# Substitutions in a nanobody against a UPF0033 domain

A tryptophan sits on a helix of the UPF0033 domain-containing protein from Gammaproteobacteria, offering a binder a broad aromatic surface. Beside it, a second helical stretch mixes nonpolar side chains with polar amides. The nanobody in this series is modelled across both.

Target sequence: MSEEIVDARNLLCPMPVIKIQNAVLKAEAGQKISIMCTDPGVKNDIPAWCRINGHNIESIKESGSIITIIVEVCNHS

Starting nanobody: QLQLVESGGGLVQAGGSMRLSCAASRNLYAITLGWHRQAPGKQRELVAKIFEDHTRYADSVKGRFTISRDNTKNTVYLQMNSLKVEDTAVYYCAAFDIREFEKYWGQGTQVTVSS

This is the structural model for those sequences.
């Protein structure tokens, strides 16, 4: 499993979405990306980005102020 | 609003090269640009995407096609080399503006590869 970890803590919209977008562009199909966030807007924005761009949300987990989202990269339009 | 205008399509022999251009109506900051294609009777598929200096390609075009951008001209390019008959399709420029969460499409340009 090649899971990339992306740190977007203490960043506000749109920076966490930009970070996940950059990670996905470098990733291969099936790769999972774990992004750590603190902006609560990511719970709406990252799933929306994934829907528009054809990627899957595997999980969204919250622990304290940290929101961790795992994205599965898809190779489909 | 973002307008996209493709140019550069046409007829080319197999093994040849062609360059597509897509001019955007405003600067490309925070915009992901890409090319998609749709062959007759098939679903539209991703060809290439670019955001800043990060790129992604469909497996079928890797090594043959290159996406690039010129921010001073608000233009994205697709250099297509070693063209094959199966590359025949309408090619669409696409843009995603992360600030607006909006996707935009061009009108498409026909590329026909003859043997």
């Amino acid at each position: 499993m090649s899971e990339e970890i992306v740190d977007a803590r203490n960043l506000l919209c749109p920076m966490p979405v930009i970070k996940i977008q950059n990670a996905v562009l470098k990733a291969e199909a099936g790769q999972k990306i774990s992004i750590m966030c603190t902006d609560p807007g990511v719970k709406n924005d990252i799933p929306a980005w994934c829907r528009i761009n054809g990627h899957n949300i595997e999980s969204i987990k919250e622990s304290g102020s940290i929101i961790t989202i795992i994205v599965e990269v898809c190779n489909h339009s | 609003q973002l307008q996209l205008v493709e140019s550069g399509g046409g007829l080319v022999q197999a093994g040849g090269s062609m360059r597509l251009s897509c001019a955007a109506s405003r600067n490309l900051y925070a915009i992901t640009l890409g090319w998609h294609r749709q062959a007759p009777g098939k679903q539209r598929e991703l060809v290439a995407k670019i955001f800043e200096d990060h790129t992604r390609y469909a497996d079928s075009v890797k090594g043959r096609f290159t996406i690039s951008r010129d921010n001073t001209k608000n233009t994205v390019y697709l250099q297509m080399n070693s063209l094959k008959v199966e590359d025949t399709a309408v090619y669409y420029c696409a843009a995603f503006d992360i600030r607006e969460f909006e996707k935009y499409w061009g009108q498409g340009t026909q590329v026909t590869v003859s043997s």

Numbering runs sequentially along each chain, without an antibody scheme. From the nanobody's CDR3 loop, F96 and F101 meet that tryptophan, target W49, while I98 lies against target V17 and I18. CDR1 and CDR2 face the stretch around target Q21 and L25.

Each candidate changes the baseline, meaning the best design so far. Every binding outcome here, like every structure, comes from computation rather than measurement.

## F101K

F101K, in CDR3, is predicted to be deleterious. The phenylalanine nestles among target V17, D45, A48, W49 and I52, whereas the lysine candidate has no reliable modelled placement. Burying a charge in this mostly nonpolar patch is probably costly, even with D45 nearby.

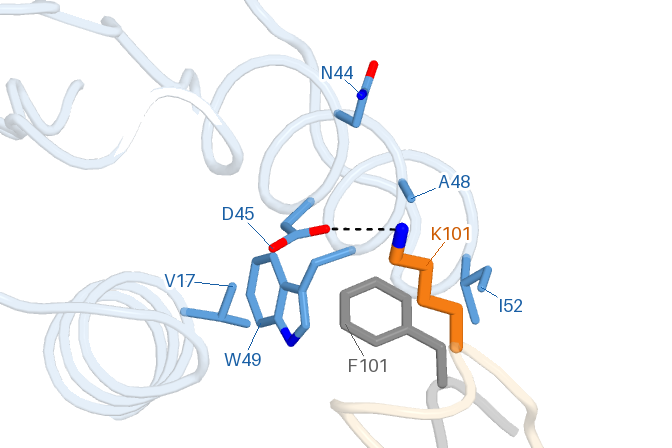
F101K beside target V17, N44, D45, A48, W49 and I52, with the old side chain gray, the new one orange and target residues blue. Only one of the repeated predictions is pictured each time, with dashes for its possible hydrogen bonds; the text counts only contacts that most of the models share.

## H54S

H54S, in CDR2, leaves predicted affinity about the same. Histidine touches target N22 and L25. Serine keeps only L25, which binder F51 now also reaches. The histidine ring seems dispensable, but with no gain the baseline stays.

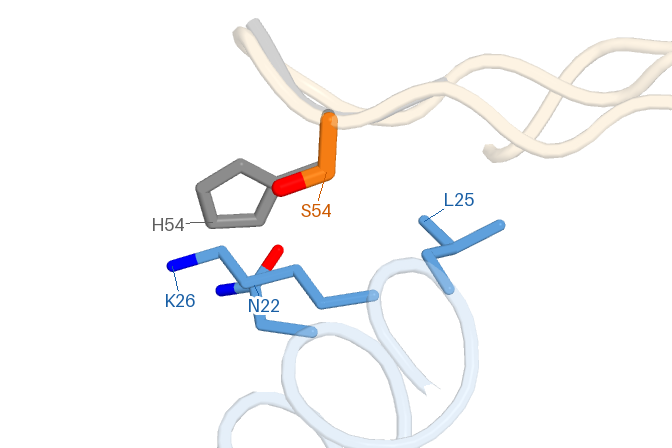
H54S with target N22, L25 and K26.

## F51E

Predicted affinity is lower with F51E. This CDR2 phenylalanine rests against target I18, Q21 and N22, and the glutamate candidate cannot be placed with confidence. A carboxylate would likely shed water here without finding a positive partner among those residues.

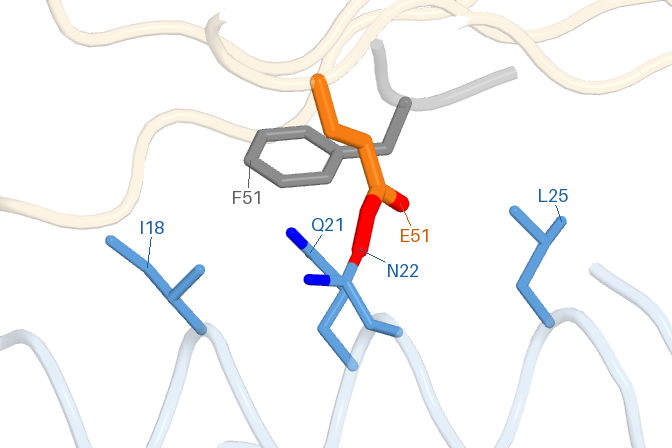
F51E with target I18, Q21, N22 and L25.

## T32H

The CDR1 substitution T32H is predicted to be deleterious. Threonine forms a hydrogen bond with target Q21. Histidine can make such bonds too, but its larger ring may not fit the same space. The candidate's structure is too uncertain to confirm this.

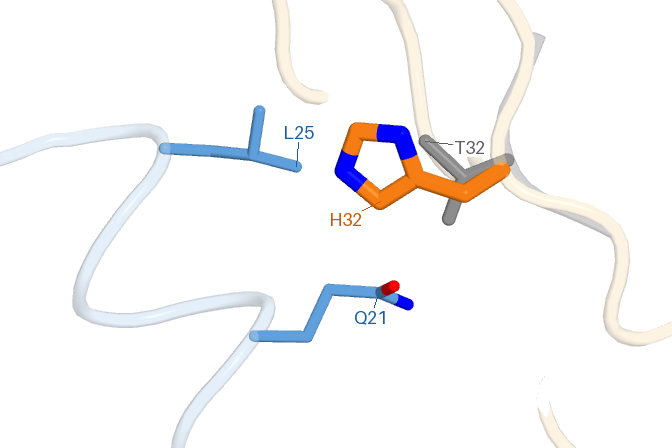
T32H laid onto the earlier design's pose, with target Q21 and L25.

## F51V

F51V comes out neutral in the prediction. Valine keeps the position nonpolar, which may be why it fares better than glutamate. Without a dependable pose, however, it is unclear whether it replaces the ring's contacts with target I18, Q21 and N22. The baseline keeps F51.

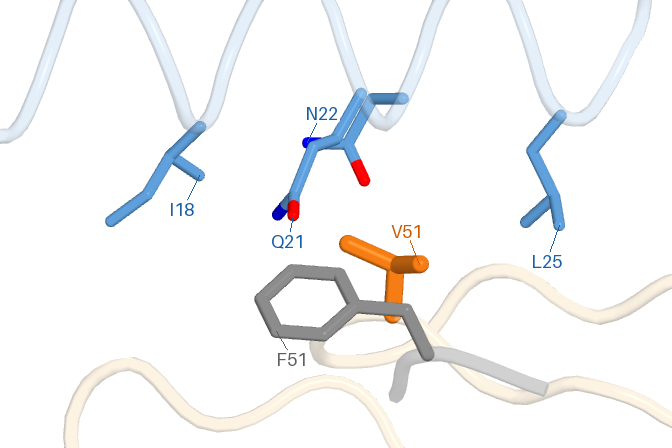
F51V with target I18, Q21, N22 and L25.

## I98Y

With I98Y, in CDR3, predicted affinity is lower. Isoleucine makes a nonpolar match with target V17 and I18, while the tyrosine candidate settles into no trustworthy arrangement. Tyrosine adds both a ring and a hydroxyl, and this result alone cannot separate their effects.

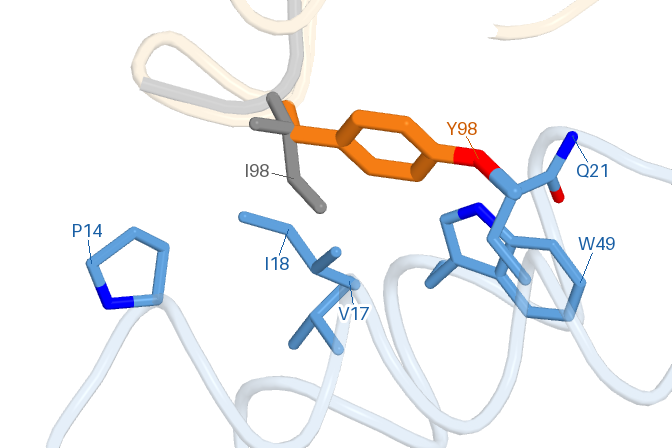
I98Y with target P14, V17, I18, Q21 and W49.

## I98F

I98F is predicted to be beneficial. Phenylalanine retains the contacts with target V17 and I18 and extends to Q21, against which binder T32 now packs as well. Since a ring fits, tyrosine's problem is probably its hydroxyl, which may be crowded or buried without a partner. F98 joins the baseline.

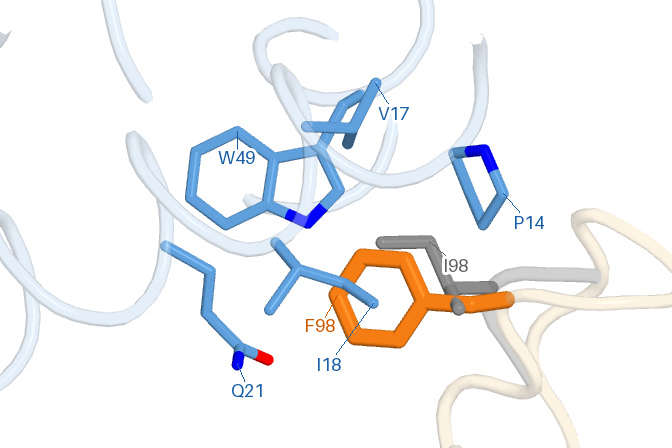
I98F with target P14, V17, I18, Q21 and W49.

## F101H

Predicted affinity is far lower with F101H. Phenylalanine's seat among target V17, A48, W49 and their neighbors gives way to an uncertain pose. Histidine is aromatic but much more polar, so a ring alone appears insufficient for this patch.

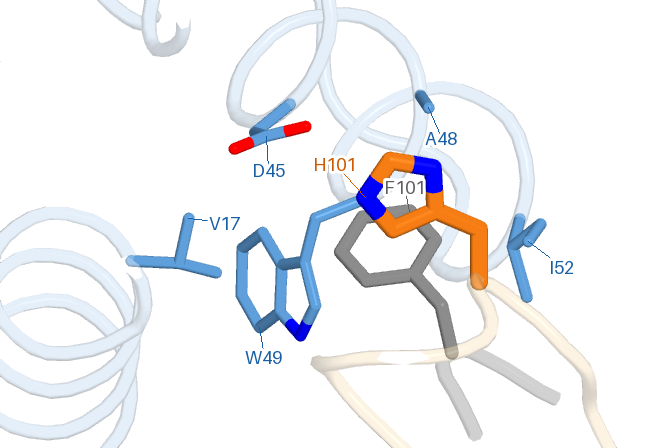
F101H with target V17, D45, A48, W49 and I52.

## F96H

F96H, also in CDR3, is predicted to be strongly deleterious. Phenylalanine covers target W49 and I52, both largely nonpolar. The histidine candidate yields no reliable contacts to compare, but its ring nitrogens plausibly suit that surface poorly.

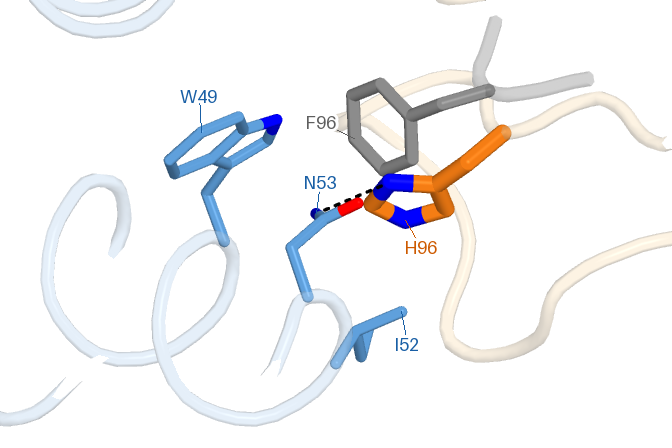
F96H with target W49, I52 and N53.

## A30L

With A30L, in CDR1, predicted affinity is far higher. Alanine makes no consistent contact with the target, and leucine only grazes target I18. So light a touch does not explain so large a gain. Leucine might help shape the binding loops, though that is conjecture. The baseline now carries L30 and F98.

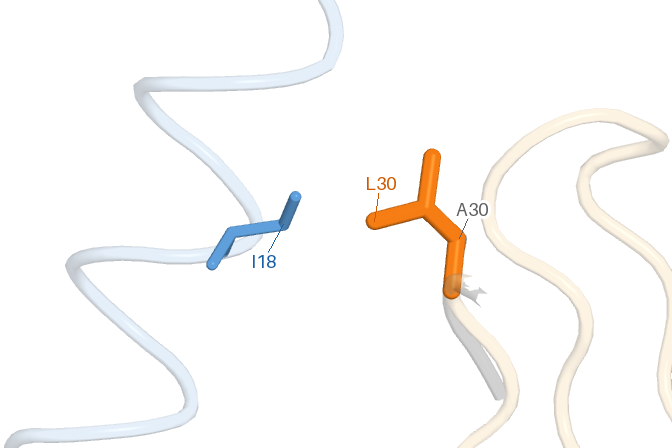
A30L with target I18.

## F96N

F96N sharply lowers predicted affinity. A short, polar amide replaces the ring lying over target W49 and I52, and the complex no longer models convincingly. Together with the histidine result, this suggests that position 96 needs a substantial nonpolar surface.

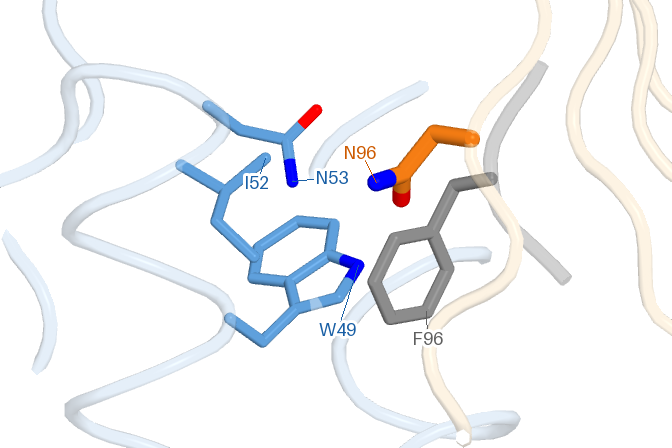
F96N with target W49, I52 and N53.

## F51G

F51G is predicted to be strongly deleterious. In this baseline the ring contacts target I18 and Q21, whereas glycine merely brushes L25. Elsewhere, binder L46 reaches target H76 and binder H54 meets target K26. Binder R56 trades its hydrogen bond to the target's V24 backbone for a salt bridge with E28. These additions apparently cannot make up for the lost packing.

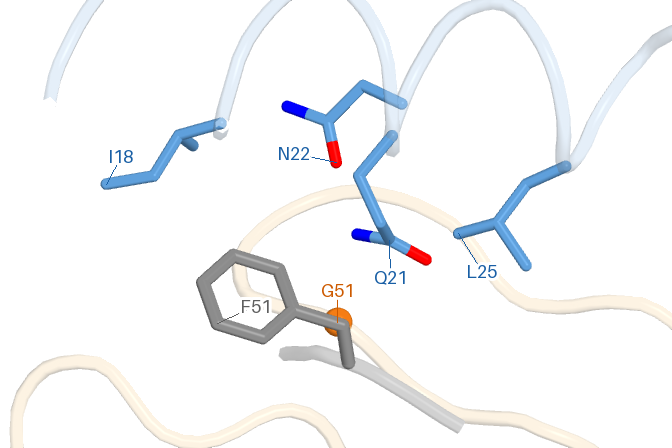
F51G with target I18, Q21, N22 and L25.

## T55V

Predicted affinity is essentially unchanged by T55V, in CDR2. Threonine and the similarly shaped valine both just skim target L25, so exchanging a hydroxyl for a methyl group probably matters little to the interface. The baseline keeps T55.

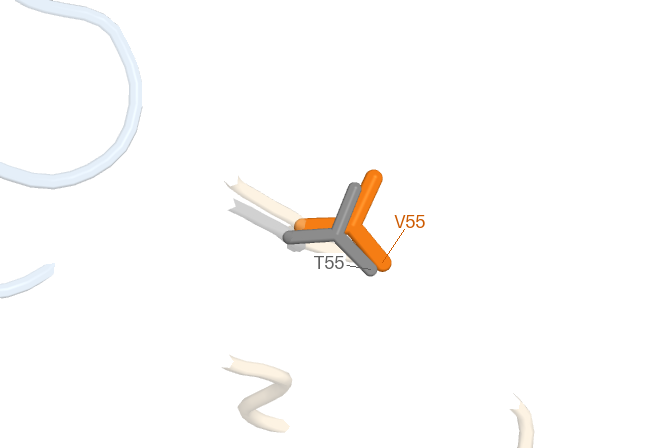
T55V, with no target residue close enough to be drawn.

## F98V

F98V gives far lower predicted affinity. Valine still touches target P14, V17 and I18 but falls short of Q21. Binder T32 also stops packing against Q21, and binder R56 loses its bond to the target's V24 backbone. New contacts with target N22 and H76 do not compensate. The ring's reach toward Q21 looks important.

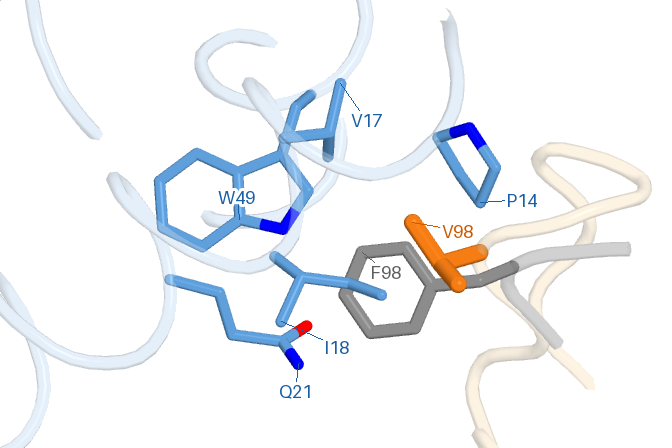
F98V with target P14, V17, I18, Q21 and W49.

## F51L

The substitution F51L is predicted to be strongly deleterious. Leucine keeps contact with target Q21 but loses I18. Binder T32 loses both its hydrogen bond and its packing with Q21, and binder R56 lets go of the target's V24 backbone. Although R56 gains target H76 and binder F98 gains target W49, nonpolar character alone seems insufficient at position 51. Shape probably counts too.

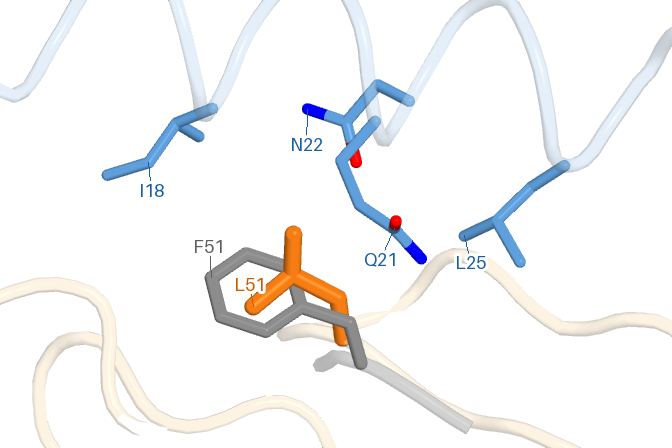
F51L with target I18, Q21, N22 and L25.

## F51P

Predicted affinity is lower with F51P. Proline leans on target L25 in place of I18 and Q21. The surroundings shift much as with glycine, gaining target K26 and E28 and losing the V24 backbone bond, while binder F98 reaches target W49. Glycine, leucine and proline all give up I18 at this position, a possible shared cause. Valine's neutral result comes from an earlier baseline and an uncertain pose, so it cannot test that idea.

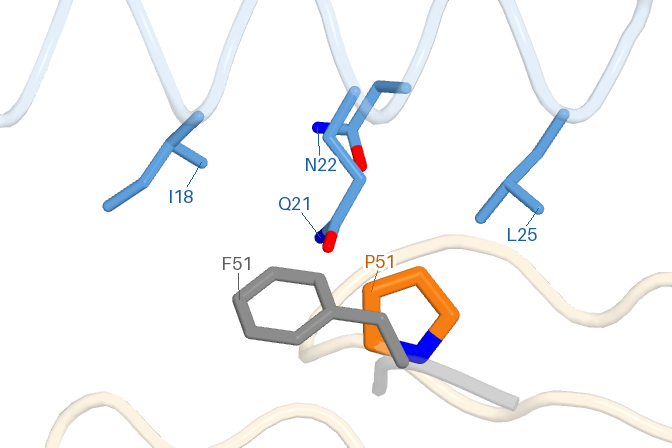
F51P with target I18, Q21, N22 and L25.

## F101S

F101S is predicted to be highly deleterious. Phenylalanine fills the space by target V17, D45, A48 and W49, and the serine candidate has no well-defined placement. Small and polar, serine would likely leave much of that space empty.

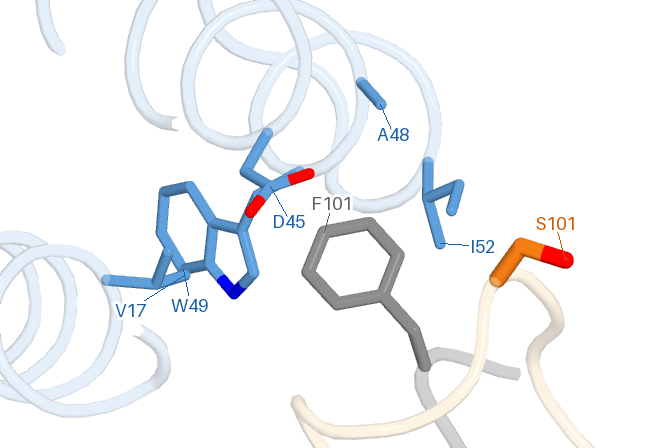
F101S laid onto the earlier design's pose, with target V17, D45, A48, W49 and I52.

## F101M

Predicted affinity is higher with F101M. Methionine touches the same target residues as phenylalanine, namely V17, D45, A48 and W49, so the contacts alone do not account for the gain. Unlike lysine, histidine and serine it is nonpolar, and its flexible chain may fit more snugly than a rigid ring. M101 enters the baseline.

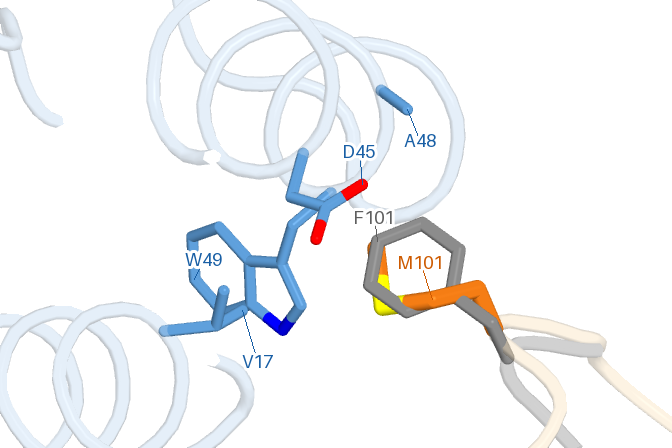
F101M with target V17, D45, A48 and W49.

## A30L/I98F/F101M

The best design overall carries A30L/I98F/F101M. Its predicted affinity is far higher than that of the starting nanobody, and its interface is modelled with confidence.

Final nanobody: QLQLVESGGGLVQAGGSMRLSCAASRNLYLITLGWHRQAPGKQRELVAKIFEDHTRYADSVKGRFTISRDNTKNTVYLQMNSLKVEDTAVYYCAAFDFREMEKYWGQGTQVTVSS

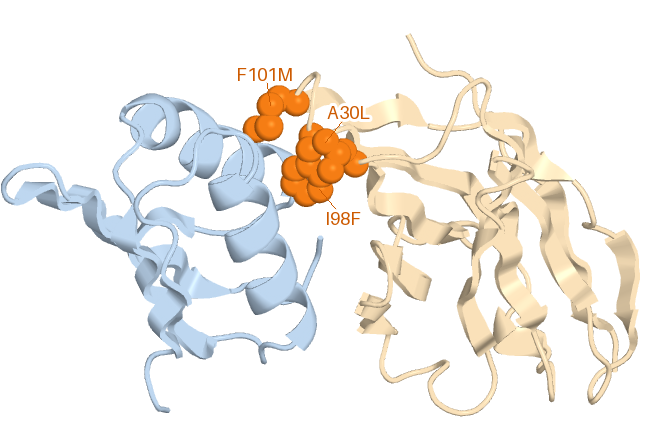
The whole final complex, with the target pale blue, the binder pale orange and the side chains that differ from the start as orange spheres.

## What this target wants from a binder

The predictions favor a nonpolar CDR3 face spanning both helical stretches. That means phenylalanine at binder position 96 over target W49 and I52, phenylalanine at 98 reaching from target P14 to Q21, and methionine, ahead of phenylalanine, at 101 beside target V17 and W49.

In the other loops, they favor phenylalanine at 51 against target I18, a compact threonine at 32 bonding to target Q21, and leucine at 30, whose large benefit remains unexplained. Positions 54 and 55 each tolerate the substitution tried. Binder K49, R56 and K103 also contact the target, but their importance is untested.

The predictions argue against charge at 51 or 101, polar replacements at 96 or 101, histidine at 32, and tyrosine or valine at 98. With L30 and F98 in place, they also disfavor glycine, leucine and proline at 51. In these models, extra contacts around the rim do not make up for lost packing on target I18 and Q21.